Student: The target is a FeoA family protein from Membranihabitans, possibly just one domain of it. Its site mixes charged side chains with greasy ones, so how can a nanobody cover the hydrophobic parts without stranding a charge?

The target sequence is: MAIIDLSQLKTYTPALIHQIHNSFCEVRLLELGFLPGKKIEVIRKSPFGHTFYIKTNSGCFALRKNEASSIQVKCI

The starting nanobody is: QVQLVESGGGSVQAGGSLRLSCAASGVDSNVDEMGWFRQAPGKQREFVAAIPVKSGSTYYADSVKGRFTITRDNAKNTMYLQMDSLKPEDTAVYYCNALKVYPTGRADFYWGQGTQVTVSS

Predicted starting complex, target first:
Amino acid sequence: MAIIDLSQLKTYTPALIHQIHNSFCEVRLLELGFLPGKKIEVIRKSPFGHTFYIKTNSGCFALRKNEASSIQVKCI
Amino acid sequence: QVQLVESGGGSVQAGGSLRLSCAASGVDSNVDEMGWFRQAPGKQREFVAAIPVKSGSTYYADSVKGRFTITRDNAKNTMYLQMDSLKPEDTAVYYCNALKVYPTGRADFYWGQGTQVTVSS
Repeated sequence: MAIIDLSQLKTYTPALIHQIHNSFCEVRLLELGFLPGKKIEVIRKSPFGHTFYIKTNSGCFALRKNEASSIQVKCI
Repeated sequence: QVQLVESGGGSVQAGGSLRLSCAASGVDSNVDEMGWFRQAPGKQREFVAAIPVKSGSTYYADSVKGRFTITRDNAKNTMYLQMDSLKPEDTAVYYCNALKVYPTGRADFYWGQGTQVTVSS
């Protein structure tokens, strides 16, 4: 199973958060509950890929591309 | 809580047209974006079209570009999907979707119950 950025995950594809690899975004993402081992799924993407709409165990979120690209995931 | 009510689904021959409506109502029914998704039997739900409330800059899945048009009446909090040049592969349950984004980055997703669209050859 490949580890990819969340920004590359197809919609409605369940995955597990592997790690956050961008220290600039890390504090905010951890505060929102994006922790290794948590389930995550992309519900939709905005046109041109600027915004990613995410479902997690903790709720739903809107992430910018740089935030989504900072989250590595492993497909289930 | 936002409630979504779809209408306008039905059966039509290939090449025909249908217009779907989705009204958003309920407490705190101001949403940031509305859209349509569809699900054919045995397939995953897929994106069709969306319209952000503030910008109005519509966007579409490639499979429907040029045939479907999404519009919104802000005063009525109602969204429309005009579906022209329908094909049998457009047959699906169509779901209205609404998105509310909070300053914290949290989002609420709302779904309607779905309306069946059937396109026969």

Tutor: Covering a polar group costs it contact with water, so it usually needs a new partner. All structures and outcomes here are computed, with no laboratory measurement behind them. Numbering runs sequentially along each chain, without an antibody scheme. Mutations are always in the binder, and a variant replaces the current lead only if it ranks higher.

Student: What does A107I in CDR3 do? The starting design has no reliable placement on the target, so Ala107 has no known contacts.

Tutor: It ranks lower than the start. The placement stays uncertain, leaving no contacts to explain why.

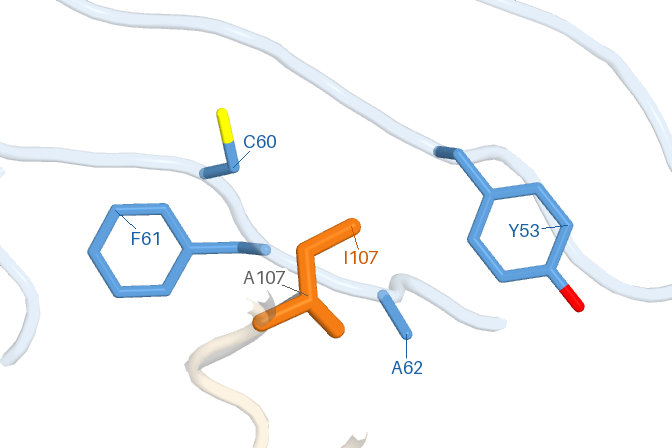
A107I is shown near target Tyr53, Cys60, Phe61 and Ala62, with the old side chain gray, the new one orange and target residues blue. Dashes in these pictures mark polar contacts in a single prediction; the text follows the consensus of the predictions, so the two can differ.

Student: And I51L in CDR2, where Ile51 likewise has no known partner?

Tutor: It ranks about level with the start. Rearranging the branches of this hydrophobic side chain leaves the docking unresolved.

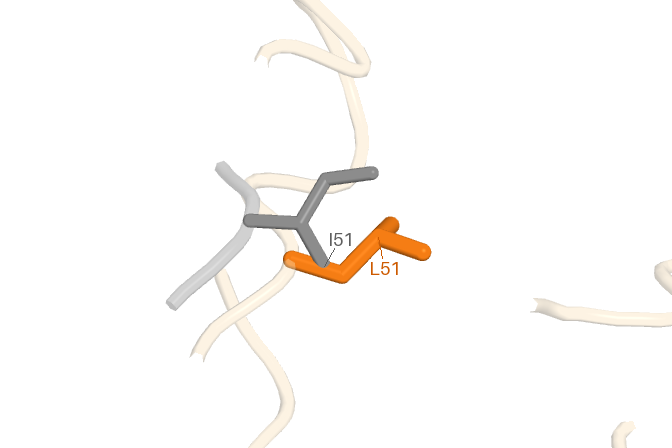
I51L is shown with no target residue close enough to draw.

Student: What about G105Q in CDR3? Gly105 has no side chain and no established contacts.

Tutor: This variant ranks higher and becomes the current lead, with a defined pose. Gln105 hydrogen-bonds to the target's Arg28 and Glu67 and rests against its Leu32. It also bonds to the backbone of target Ala62, including a backbone-to-backbone link. An amide both donates and accepts hydrogen bonds, which probably lets it serve two opposite charges and anchor the loop.

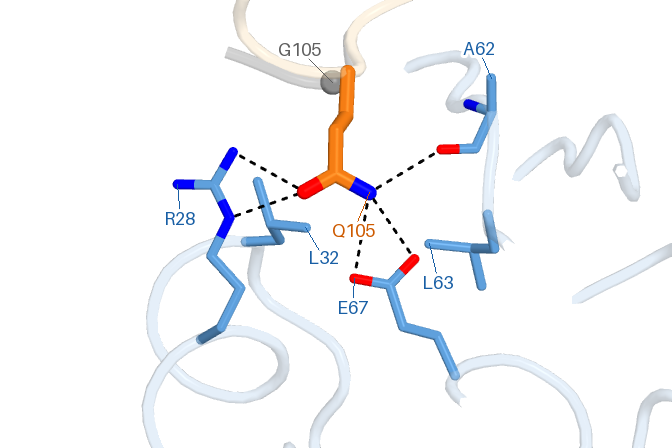
G105Q is shown with target Arg28, Leu32, Ala62, Leu63 and Glu67.

Student: In that lead, Tyr59 in CDR2 hydrogen-bonds to target Arg44 and lies against target Pro47. How does Y59K fare?

Tutor: It scores below the lead, and the pose becomes uncertain. In this setting, lysine may be giving up a useful hydrogen bond while bringing positive charge near the arginine.

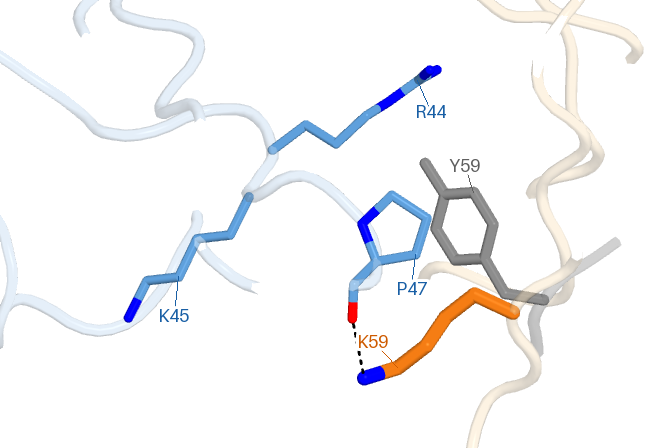
Y59K is shown with target Arg44, Lys45 and Pro47.

Student: Asn97 in CDR3 also hydrogen-bonds to target Arg44. What happens with N97G?

Tutor: The variant ranks lower and cannot be placed reliably. Glycine removes the amide and loosens the backbone, and either could unsettle the interface.

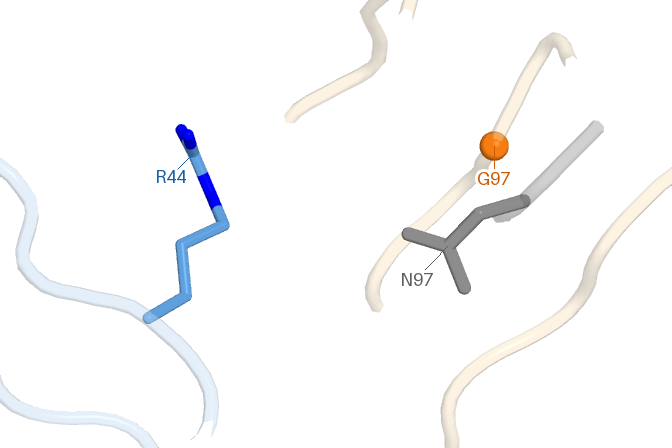
N97G is shown with target Arg44.

Student: How does I51L do in the current lead, where Ile51 makes no consistent contact with the target?

Tutor: The ranking is essentially unchanged. Leu51 finds no regular partner either, although binder Arg106 now touches target Phe61. A conservative swap away from the contact surface seems to matter little.

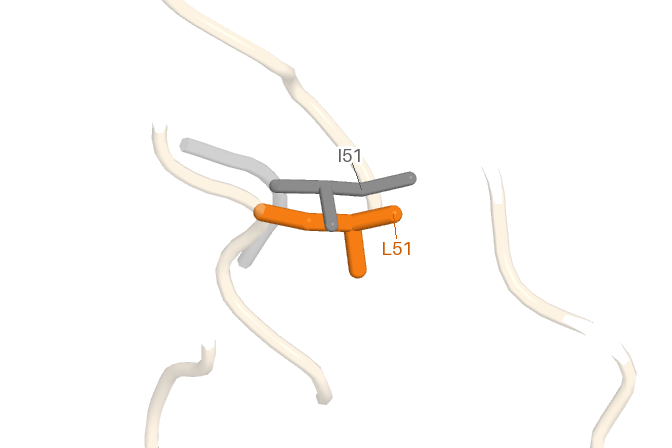
I51L is shown without any target residue in drawing range.

Student: Thr104 in CDR3 uses its backbone to hydrogen-bond to target Arg28. What about T104S?

Tutor: It scores about the same as the lead. Ser104 keeps that bond, which presumably has no need of threonine's methyl group.

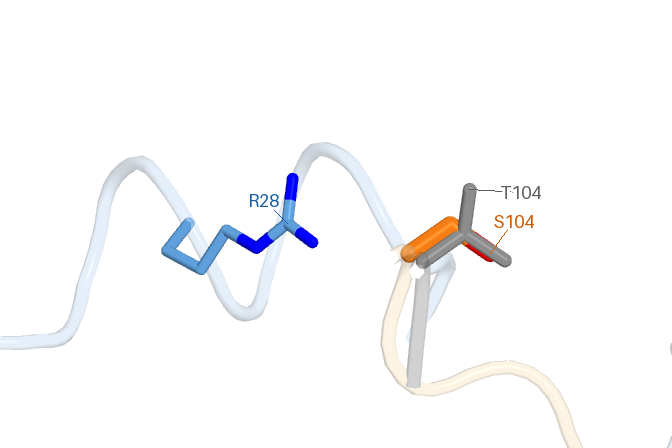
T104S is shown with target Arg28.

Student: Glu33 in CDR1 lies against target Arg44 and forms a salt bridge with it. What does E33W do?

Tutor: It ranks far lower, with no dependable pose. Tryptophan cannot supply the negative charge, and its large ring may also crowd this polar spot.

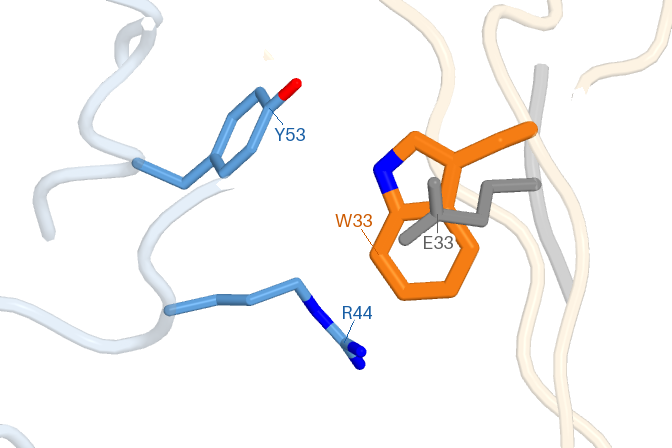
E33W is shown with target Arg44 and Tyr53.

Student: And Y59R, replacing the tyrosine that bonds to target Arg44 and touches target Pro47?

Tutor: That scores far below the lead, and the docking is again uncertain. As with lysine, a positive side chain may be unwelcome where this lead pairs tyrosine with the target's arginine.

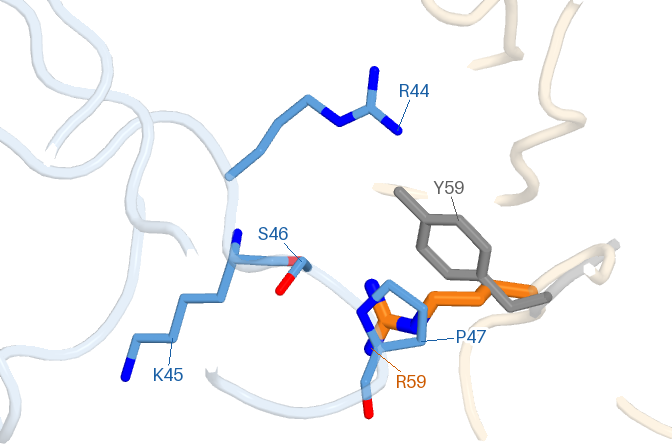
Y59R is laid onto the earlier design's pose, with target Arg44, Lys45, Ser46 and Pro47.

Student: Val101 in CDR3 sits against target Ala62. How does V101Y compare?

Tutor: It ranks lower, and the model no longer settles on a pose. The space beside that alanine may suit a compact side chain better than an aromatic ring.

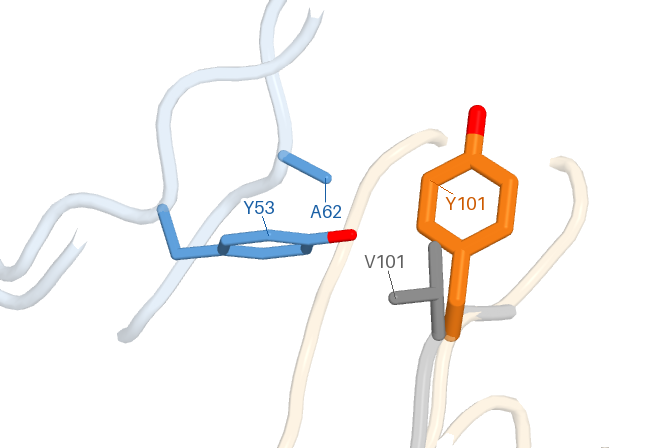
V101Y is shown with target Tyr53 and Ala62.

Student: What about D32R in CDR1, P52R in CDR2 and D108E in CDR3 together? None of the old residues touches the target consistently.

Tutor: The combination scores above the lead and replaces it. Arg52 lies against target Phe48, while Arg32 and Glu108 have no regular partners. Elsewhere, binder Glu33 gains a hydrogen bond to target Ser46, binder Tyr59 reaches Phe48, and binder Arg106 bonds to the backbone of target Ser58. Arginine's long chain and flat, charged tip suit an aromatic neighbour, but no single mutation can take the credit.

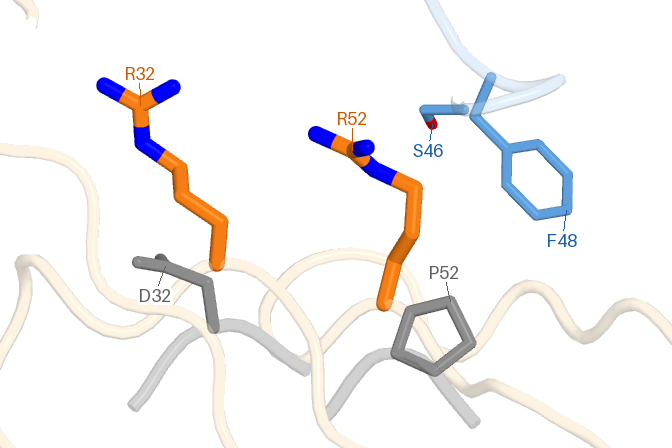
P52R and D32R are shown with target Ser46 and Phe48.

Student: Gln105 still bonds to the target's Arg28, Glu67 and Ala62 backbone, and touches its Leu32. What does Y105 offer, through Q105Y?

Tutor: The variant ranks far lower. Tyr105 contacts Arg28, Leu32 and Glu67, keeping a hydrogen bond to Glu67 and the backbone pairing with Ala62. However, the bond to Arg28 and the additional bond to Ala62 disappear. Binder Thr104 also loses Arg28 and binder Phe109 leaves target Arg44, though binder Arg52 gains a bond to the backbone of target Phe48. The ring apparently cannot reproduce the amide's network.

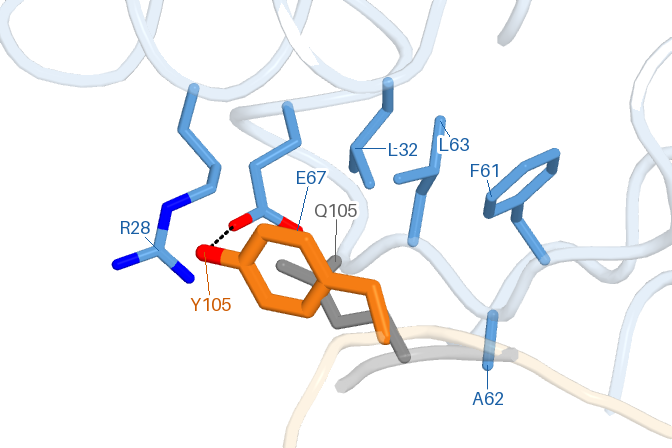
Q105Y is shown with target Arg28, Leu32, Phe61, Ala62, Leu63 and Glu67.

Student: Ala107 now nestles against target Tyr53, Cys60 and Phe61, pairing backbones with Cys60. How does A107I fare here?

Tutor: It scores below the lead. Ile107 keeps those contacts and adds target Ala62, but binder Val101 loses its own contact with that alanine. Binder Glu33 also touches and bonds to target Tyr53. The extra bulk may displace a neighbour, so added contacts need not mean a better fit.

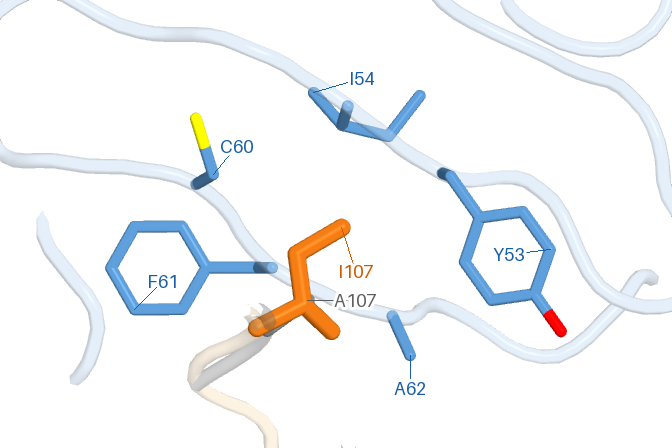
A107I is shown with target Tyr53, Ile54, Cys60, Phe61 and Ala62.

Student: In this lead, Glu33 hydrogen-bonds to target Ser46. What happens with E33N?

Tutor: It ranks far lower and has no trustworthy placement. Asparagine can hydrogen-bond, but it is shorter and neutral. Taken with the tryptophan result, this suggests that glutamate's charge, reach or both matter.

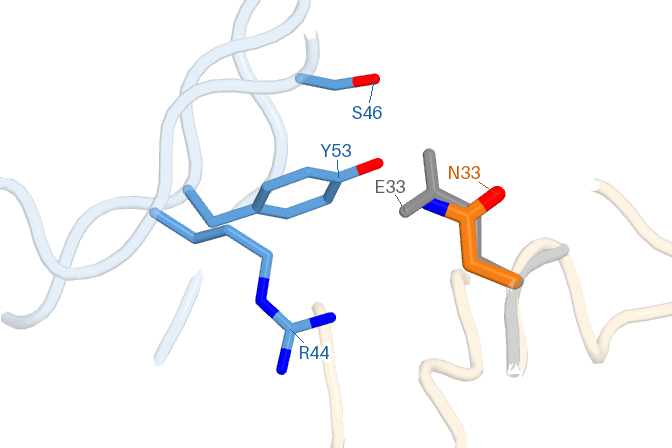
E33N is laid onto the earlier design's pose, with target Arg44, Ser46 and Tyr53.

Student: Arg106 in CDR3 bonds to the backbone of target Ser58. What about R106S?

Tutor: The lead stays, as this ranks lower. Ser106 touches target Phe61 but lacks the Ser58 bond, and binder Phe109 loses contact with target Arg44. Arginine's length or charge may help position the loop.

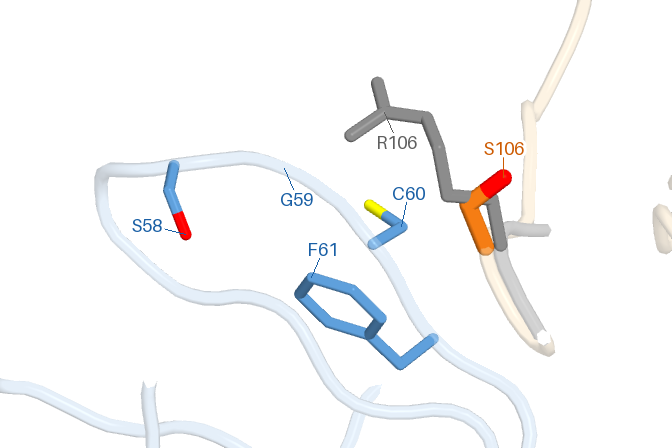
R106S is shown with target Ser58, Gly59, Cys60 and Phe61.

Student: And Q105I, replacing the glutamine that links target Arg28, Glu67 and Ala62 beside Leu32?

Tutor: It scores far below the lead. Ile105 touches target Leu32 and Phe61 and retains the backbone pairing with Ala62, but its side chain cannot hydrogen-bond. Binder Phe109 again leaves target Arg44, while binder Glu33 gains a bond to target Tyr53. Hydrophobic contact seems a poor substitute for satisfying the two charges.

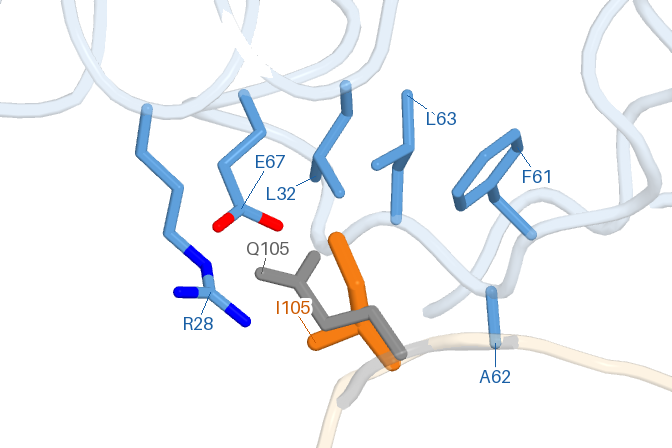
Q105I is shown with target Arg28, Leu32, Phe61, Ala62, Leu63 and Glu67.

Student: Tyr59 now rests against target Pro47 and Phe48. How does Y59K do in this background?

Tutor: It ranks far higher and becomes the current lead. Lys59 touches the same two residues, so the contacts alone do not explain the gain. The same mutation ranks lower in the earlier lead, where tyrosine has a bond to target Arg44 to lose. With that bond already absent, lysine's carbon chain may be free to line the loop while its charge stays in water.

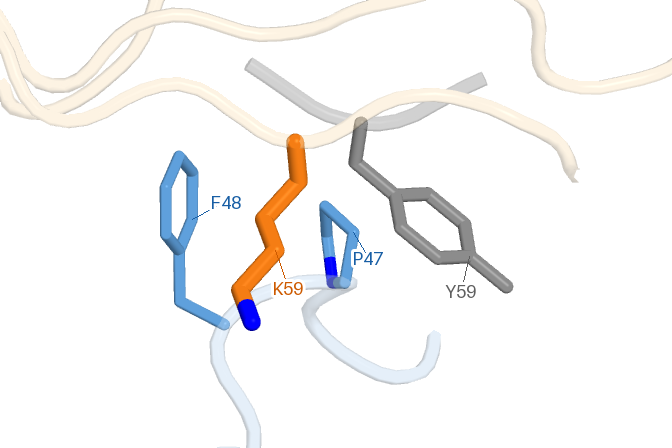
Y59K is shown with target Pro47 and Phe48.

Student: What does V101Y do in this lead, where Val101 still contacts target Ala62?

Tutor: The variant ranks far lower. Tyr101 keeps Ala62 and reaches target Tyr53, but binder Ala107 loses its contact with Tyr53, and binder Glu33 gains a bond to it. The ring probably intrudes on a snug arrangement, consistent with its lower rank in the earlier background.

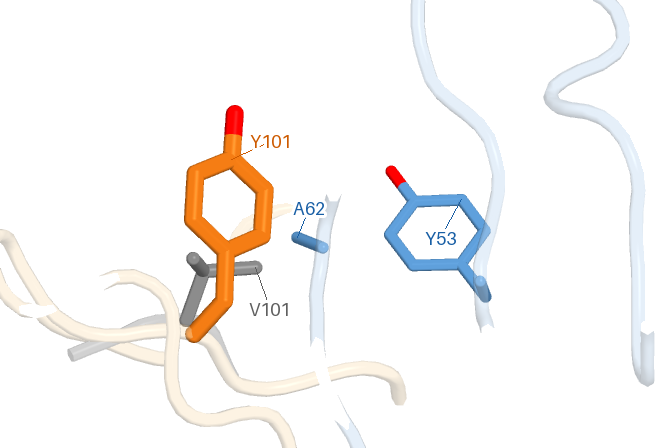
V101Y is shown with target Tyr53 and Ala62.

Student: Arg106 now only grazes target Cys60 and Phe61. How does R106D compare?

Tutor: It scores far below the lead. Asp106 sits against Phe61, and binder Ala107 again loses target Tyr53. Both short replacements disturb a contact elsewhere in CDR3, so arginine may support the loop even when it touches little. Reversing the charge could add to the cost.

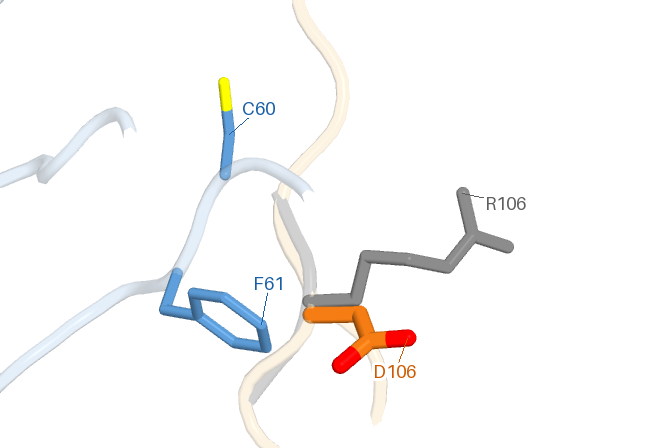
R106D is shown with target Cys60 and Phe61.

Student: Which design comes out best overall?

Tutor: The one carrying G105Q, D32R, P52R, D108E and Y59K. It ranks far above the start and has a confidently predicted interface, though real binding remains unknown.

Its sequence is: QVQLVESGGGSVQAGGSLRLSCAASGVDSNVREMGWFRQAPGKQREFVAAIRVKSGSTKYADSVKGRFTITRDNAKNTMYLQMDSLKPEDTAVYYCNALKVYPTQRAEFYWGQGTQVTVSS

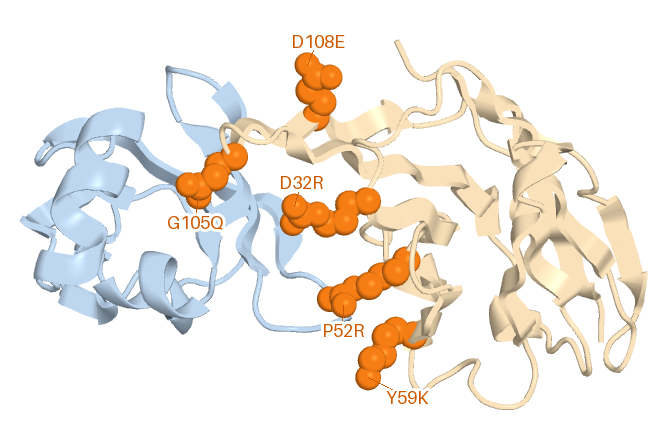
The whole final complex is shown with the target pale blue, the binder pale orange and side chains that differ from the start as orange spheres.

Student: So what does this target want from a binder?

Tutor: The predictions favor glutamine at binder position 105, bridging target Arg28 and Glu67 while pairing with the Ala62 backbone. Along the target's strands, they favor compact side chains at binder positions 101 and 107, where valine meets Ala62 and alanine pairs backbones with Cys60. Binder position 104 contributes its backbone and accepts threonine or serine, while position 106 does best with arginine.

Target Arg44 takes a hydrogen bond from its pairing with binder Asn97 and is flanked by binder Phe37 and Phe109. Binder Leu99 and Phe109 cover target Tyr53, although Leu99 and these phenylalanines are untested by mutation.

At the target's Ser46 to Phe48 loop, the predictions favor binder Glu33 as the polar partner, with binder Phe47, Ala50, Arg52 and Lys59 lining the proline and aromatic ring. That lysine is favored only in the background carrying the triple mutation.

The changes to avoid are extra bulk at binder positions 101 and 107, loss of the amides at 97 and 105, replacement of Glu33 with the neutral residues tried, and a short or acidic side chain at 106.